# Substitutions in a minibinder against a PadR family regulator

A tyrosine flanked by two lysines marks one edge of the site on this target, a PadR family transcriptional regulator from Eubacteriales. An 87-residue helical minibinder lay across that strand and the nearby helices. All structures here were computed, so every effect on binding is a prediction rather than a measurement.

Target sequence: MAEEIKEKKCACKGGNLDRFIQPIILLILAEEADTGYGVFKKMGEFSMFRESRPDATGVYRYLRIMEQRELLEQFESREAENKYKMKYRITKEGRECLANWKVTLTAYADAISELVGRMEEKEAKGYQL

Starting binder: DERERARREFRREVNEFIDRALPEFQRADRDGNERDLEIFFEVMEGDDDGEEVIARASPEVQDILRRQLRELEEIQERFRERLERAQ

In silico complex, binder last:
Amino acid sequence: MAEEIKEKKCACKGGNLDRFIQPIILLILAEEADTGYGVFKKMGEFSMFRESRPDATGVYRYLRIMEQRELLEQFESREAENKYKMKYRITKEGRECLANWKVTLTAYADAISELVGRMEEKEAKGYQL
Amino acid sequence: DERERARREFRREVNEFIDRALPEFQRADRDGNERDLEIFFEVMEGDDDGEEVIARASPEVQDILRRQLRELEEIQERFRERLERAQ
């Protein structure tokens, strides 16, 4: 019981990665326009999602919200004569948002490195973590 | 103008259809099979041969996927007709 509760709800098991979904979507679509399912598959290639990947329904909802906020736009991609797919592409506003995310994520990386360094310092002094 | 209106209507119709179709599919897919969910989205994106895609799904969801594919194909046909009239 205690181990299941710790595993299911504790962020220490690598959950709570939702804050990275938007910048990863922007990064994927900055390279190439794609369908919602195409984005979902490409998100699975990121190592942080190997064990805690958002499901396809969640990714679809993020895309719709980001389109409503004008970071993305939907368009009809002609795939064959008279056959269309719904795709997303990044907007100018989305590219600006992605640039801001790079600054924010750099600050996160520095903060995380400091925190881990403090934990290592405590262990080197013999404190039990 | 009329072409842009047709494009907006197509996007609205597809988005609204998927919003209704996904919960309906999930209620039929009681086991929450991840492969079947992936097939659902593959069908909704209008790929090459929807019947061949659907045939890979669990039998329990194949009939609902065929009905949903037919609905999506009707949306596609209305869009093509609107584009032709706007030319």

Each trial placed substitutions in the binder's parent sequence, the best design up to that point, and was compared with it.

## Trial 1: L22P + Q76M

L22P + Q76M gave much lower predicted affinity. In the binder's first helix, Leu22 had rested against target Thr57; proline lost that contact and may have distorted the helix. In its fourth helix, Met76 could not replace the glutamine's hydrogen bond to the backbone of target Tyr84.

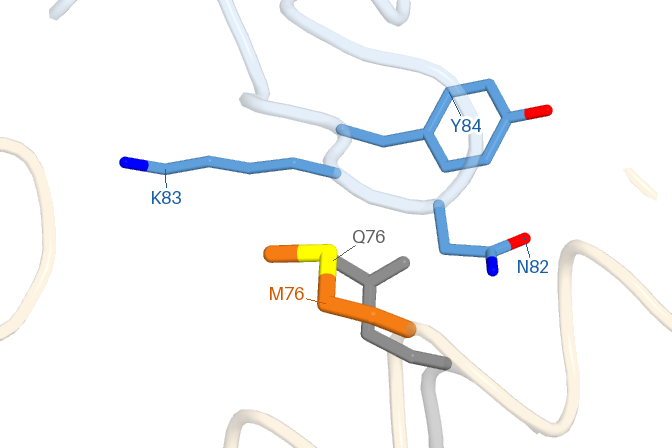
Q76M near target Asn82, Lys83 and Tyr84, with the old side chain gray, the new one orange and target residues blue. These views use one predicted model apiece and draw its polar contacts as dashes; a bond that most other predictions lack is treated as absent in the text.

## Trial 2: I18K + L22M

Predicted affinity was lower with I18K + L22M. Binder Met22 kept target Thr57 and also reached Tyr60, but Lys18 abandoned the isoleucine's packing against Tyr60. A charged side chain may have suited that aromatic surface poorly.

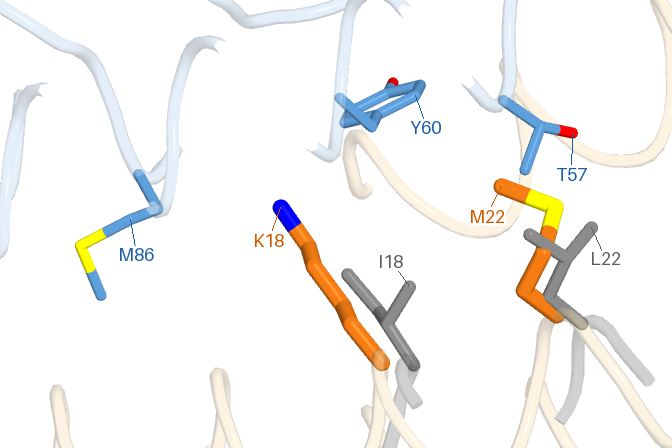
L22M and I18K with target Thr57, Tyr60 and Met86.

## Trial 3: F10Y + F41Y

F10Y + F41Y left predicted affinity about the same. Binder Tyr10, in the first helix, retained target Glu76 and Met86 but lost Tyr84. In the second helix, Tyr41 stayed against target Ala56 and Tyr60, trading contact with Tyr37 for a hydrogen bond to Thr57. The added hydroxyls seemed tolerated together, but the parent sequence stood.

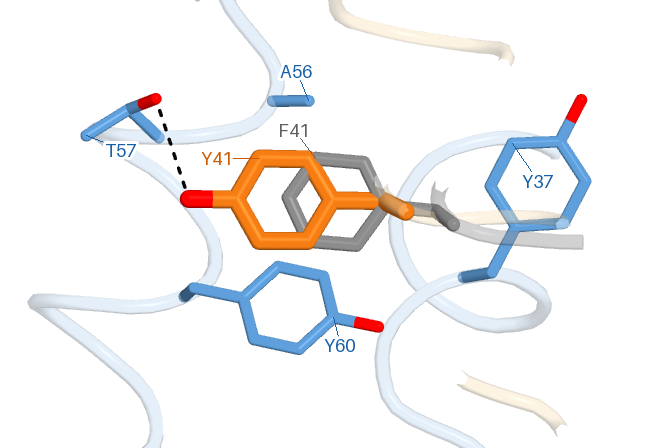
F41Y among target Tyr37, Ala56, Thr57 and Tyr60.

## Trial 4: F10Y + F79N

With F10Y + F79N, predicted affinity was far lower. Binder Phe79 had packed against target Glu76 and Tyr84, whereas the small, polar asparagine made no lasting contact. The binder shifted, and its Tyr10 only grazed the target. Since F10Y had been tolerated in trial 3, F79N was the likelier cause.

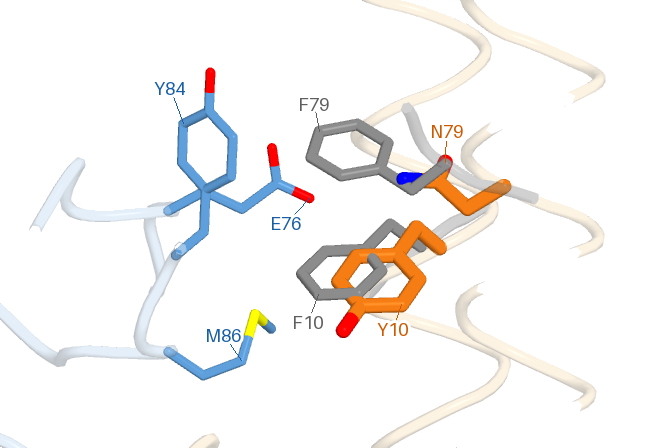
F10Y and F79N beside target Glu76, Tyr84 and Met86.

## Trial 5: D19E + F79M

D19E + F79M made little difference to predicted affinity. Binder Glu19 lost the aspartate's salt bridge to target Arg64, suggesting that this pairing was dispensable. Binder Met79 gave up target Glu76 but still lay against Tyr84, perhaps supplying the nonpolar surface that asparagine had lacked.

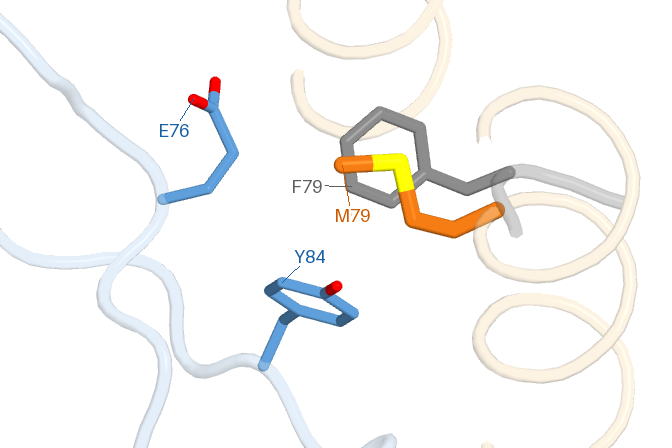
F79M with target Glu76 and Tyr84.

## Trial 6: F10L + L83Q

Lower predicted affinity followed F10L + L83Q. Binder Phe10 and Leu83 had both packed against target Tyr84, and neither replacement touched the target consistently. Leucine may have been too small at position 10, and glutamine too polar at 83.

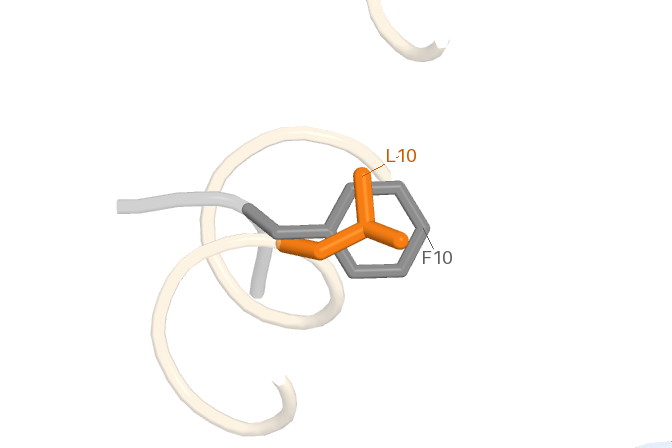
F10L, with the old binder laid onto the new pose and no target residue close enough to draw.

## Trial 7: D48W + F79M

D48W + F79M lowered predicted affinity. Binder Asp48, in a loop, had brushed target Lys83; tryptophan removed its charge and found no stable partner. This time binder Met79 lost the target too, and Phe10 left target Tyr84. Methionine's hold therefore seemed to depend on the accompanying substitution.

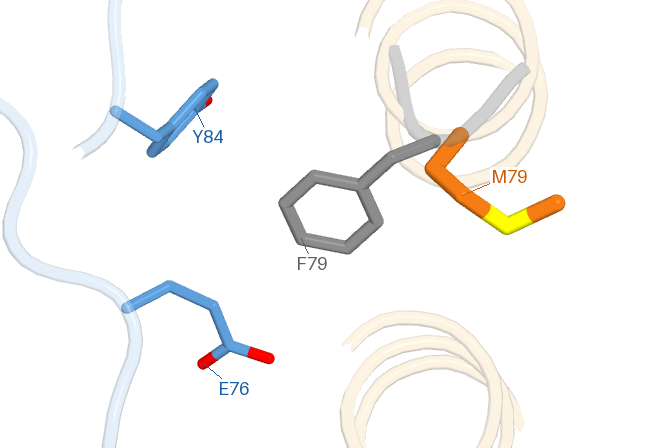
F79M shown against target Glu76 and Tyr84.

## Trial 8: G46Y + R80A

G46Y + R80A raised predicted affinity. In the binder's loop, Gly46 had scarcely reached the target, but tyrosine packed against target Lys83, plausibly because a ring suits lysine's hydrocarbon stem. Binder Ala80 still touched target Asn82 without the arginine's backbone hydrogen bond. Binder Glu42 also gained a hydrogen bond to target Tyr37, and binder Glu45 a salt bridge to target Lys85. Neither substitution could be credited alone, and both entered the parent sequence.

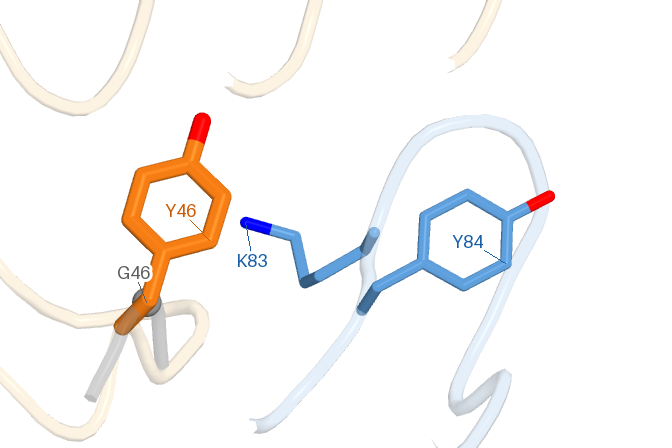
G46Y next to target Lys83 and Tyr84.

## Trial 9: F10W + E42D

For F10W + E42D, predicted affinity was lower. Binder Trp10 kept the phenylalanine's partners and added target Lys85, but the salt bridges from binder Arg11 to target Glu76 and binder Asp47 to target Lys85 disappeared. The shorter Asp42 lost its hydrogen bond to target Tyr37. Extra packing apparently did not repay these polar losses.

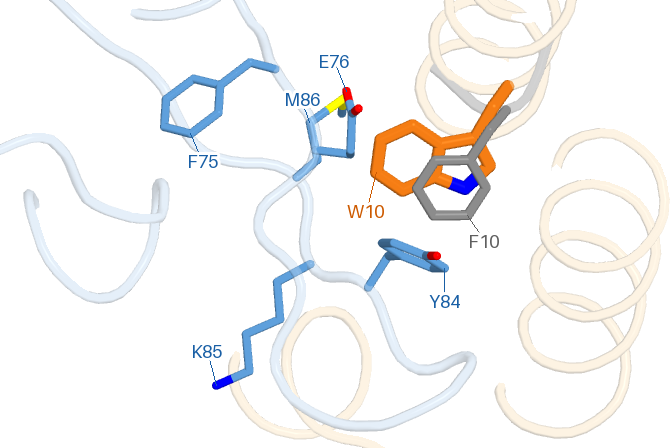
F10W with target Phe75, Glu76, Tyr84, Lys85 and Met86.

## Trial 10: R7L + F79M

Predicted affinity fell much lower with R7L + F79M. Binder Leu7, in the first helix, still touched target Glu76 but could not form the arginine's salt bridge. Binder Met79 again lacked a steady partner. Both substitutions thus removed interactions with target Glu76, which may have compounded the cost.

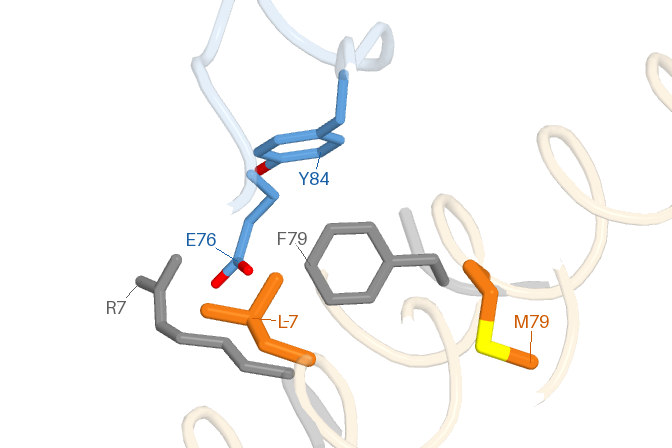
R7L and F79M near target Glu76 and Tyr84.

## Trial 11: N15F + Q26A

N15F + Q26A came out far lower in predicted affinity. Binder Phe15 preserved packing against target Arg64 but lost the asparagine's hydrogen bond to Gln74, while binder Ile18 left target Tyr60. Binder Gln26 had only skimmed target Thr57, so a poorly accommodated ring at 15 seemed the likelier explanation.

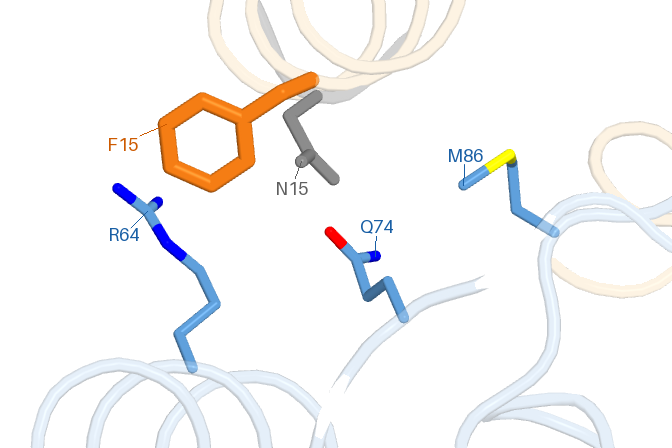
N15F beside target Arg64, Gln74 and Met86.

## Trial 12: N15W + Y46D

N15W + Y46D produced much lower predicted affinity. Binder Trp15 hydrogen-bonded to target Gln74 and packed against Tyr60 and Arg64, so its own contacts did not explain the result. Binder Asp46 exchanged packing on target Lys83 for a salt bridge to target Lys41, and binder Glu45 lost its bonds to target Thr35 and Lys85. The rearranged loop may have been costly.

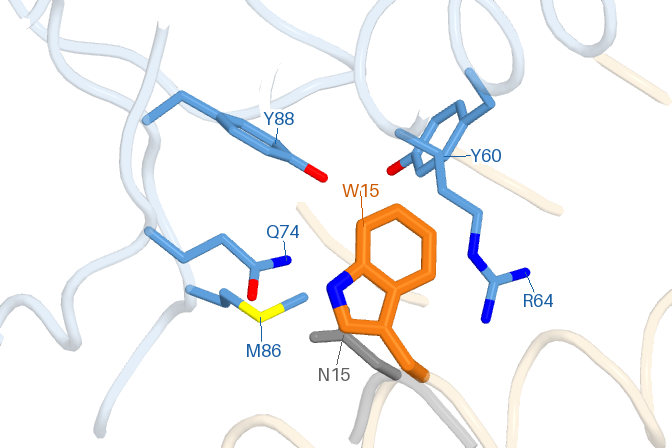
N15W among target Tyr60, Arg64, Gln74, Met86 and Tyr88.

## Trial 13: R11N + F41Q

Predicted affinity was far lower for R11N + F41Q. Binder Asn11 retained target Met86 but lost the arginine's contact with Gln74 and salt bridge to Glu76. Binder Gln41 touched target Tyr37 and Phe40 instead of Ala56, Thr57 and Tyr60, probably vacating a patch better suited to an aromatic ring.

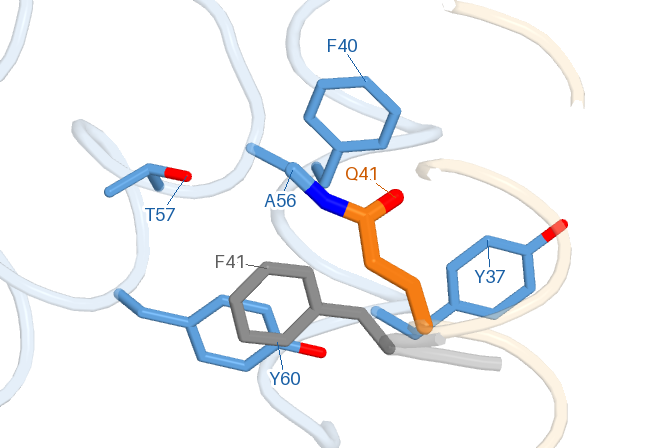
F41Q with target Tyr37, Phe40, Ala56, Thr57 and Tyr60.

## Trial 14: F10Y + R11D

F10Y + R11D left predicted affinity much lower. The binder could not be placed reliably, so its new contacts were unknown. Aspartate reversed the charge of binder Arg11, which had paired with target Glu76, making repulsion a plausible explanation.

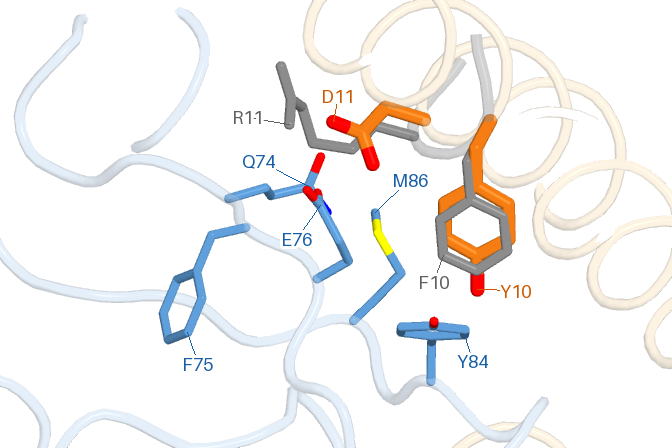
R11D and F10Y, laid onto the earlier design's pose, with target Gln74, Phe75, Glu76, Tyr84 and Met86.

## Trial 15: F41L + E45N

With F41L + E45N, predicted affinity dropped far lower. Binder Leu41 kept target Ala56 and Tyr60 and reached Tyr37 and Phe40, but lost Thr57. At the end of the same helix, neutral Asn45 lacked the glutamate's hydrogen bond to target Thr35 and salt bridge to Lys85. Losing either the ring or the carboxylate could have mattered.

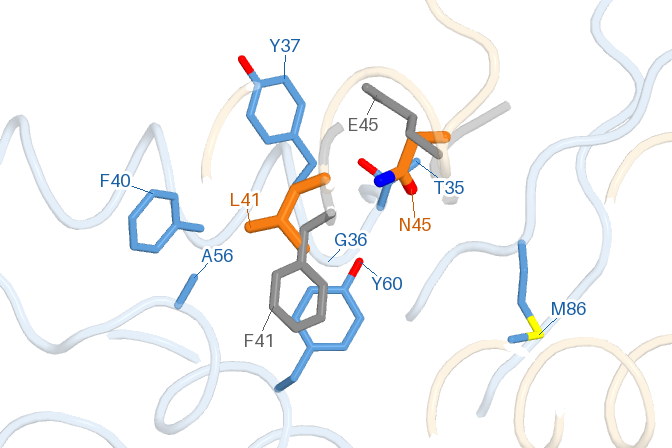
E45N and F41L with target Thr35, Gly36, Tyr37, Phe40, Ala56, Tyr60 and Met86.

## Trial 16: E45D + Q76H

Higher predicted affinity came with E45D + Q76H. Binder Asp45 gave up target Lys85 but kept the hydrogen bond to Thr35 and added one to the backbone of Tyr37. A short carboxylate may have suited the start of this target helix, where backbone amides seek acceptors. Binder His76 lost the glutamine's bond to the target Tyr84 backbone, so its contacts offered no explanation for the gain. Both substitutions joined the parent sequence, their separate effects unknown.

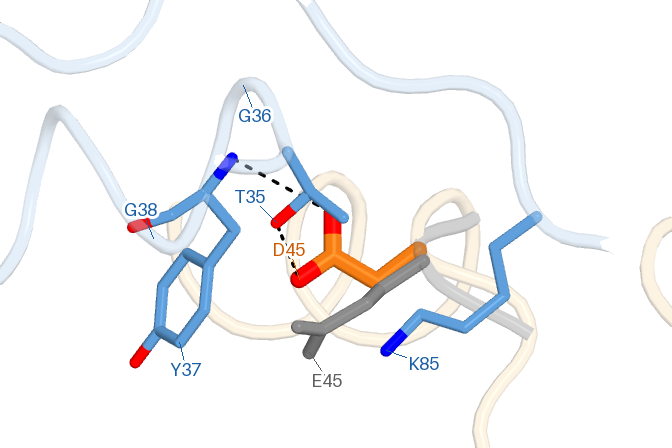
E45D near target Thr35, Gly36, Tyr37, Gly38 and Lys85.

## Trial 17: R11N + D47A

R11N + D47A yielded lower predicted affinity. Binder Asn11 again held only target Met86, losing the Glu76 salt bridge, and binder Ala47 lost the aspartate's bridge to target Lys85. A new hydrogen bond from binder His76 to the target Tyr84 backbone apparently could not compensate.

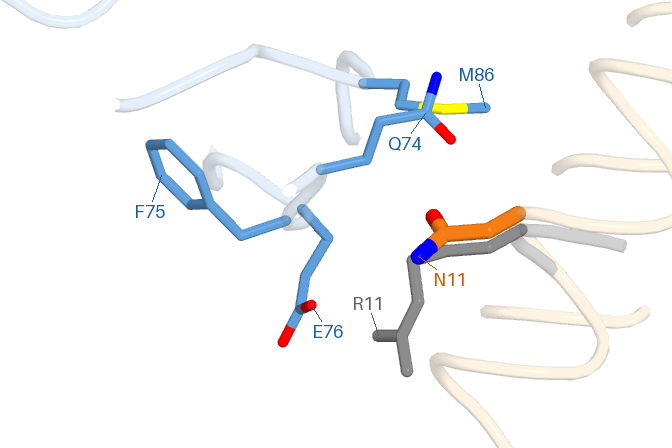
R11N beside target Gln74, Phe75, Glu76 and Met86.

## What this target wants from a binder

The best design, from trial 16, carried E45D + G46Y + Q76H + R80A. Its predicted affinity was much higher than the starting binder's, and its interface was modeled with confidence.

Final binder: DERERARREFRREVNEFIDRALPEFQRADRDGNERDLEIFFEVMDYDDDGEEVIARASPEVQDILRRQLRELEEIHERFAERLERAQ

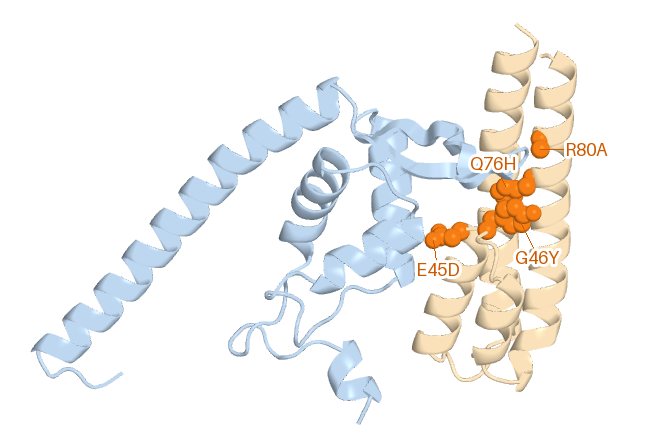
The final complex, with the target pale blue, the binder pale orange and side chains that differ from the start as orange spheres.

The predictions favored complementary charges along the target's strands: binder Arg7 and Arg11 facing target Glu76, and binder Asp47 and Asp48 facing target Lys85 and Lys83. They also favored polar partners placed precisely, with binder Asp45 at target Thr35 and the Tyr37 backbone, Glu42 at target Tyr37, and Asn15 at target Gln74.

Packing was best supplied by an aromatic ring at binder position 41 over target Ala56, Thr57 and Tyr60, binder Ile18 against target Tyr60, and binder Tyr46 against target Lys83. Near target Glu76 and Tyr84, the models preferred binder Phe10, Phe79 and Leu83; tyrosine at 10 and methionine at 79 were tolerated only in some pairings.

The predictions argued against removing the binder's positive charges at 7 or 11, large rings at 15, proline at 22, and small or polar replacements for its packing residues. Because substitutions came in pairs, these preferences remained inferences.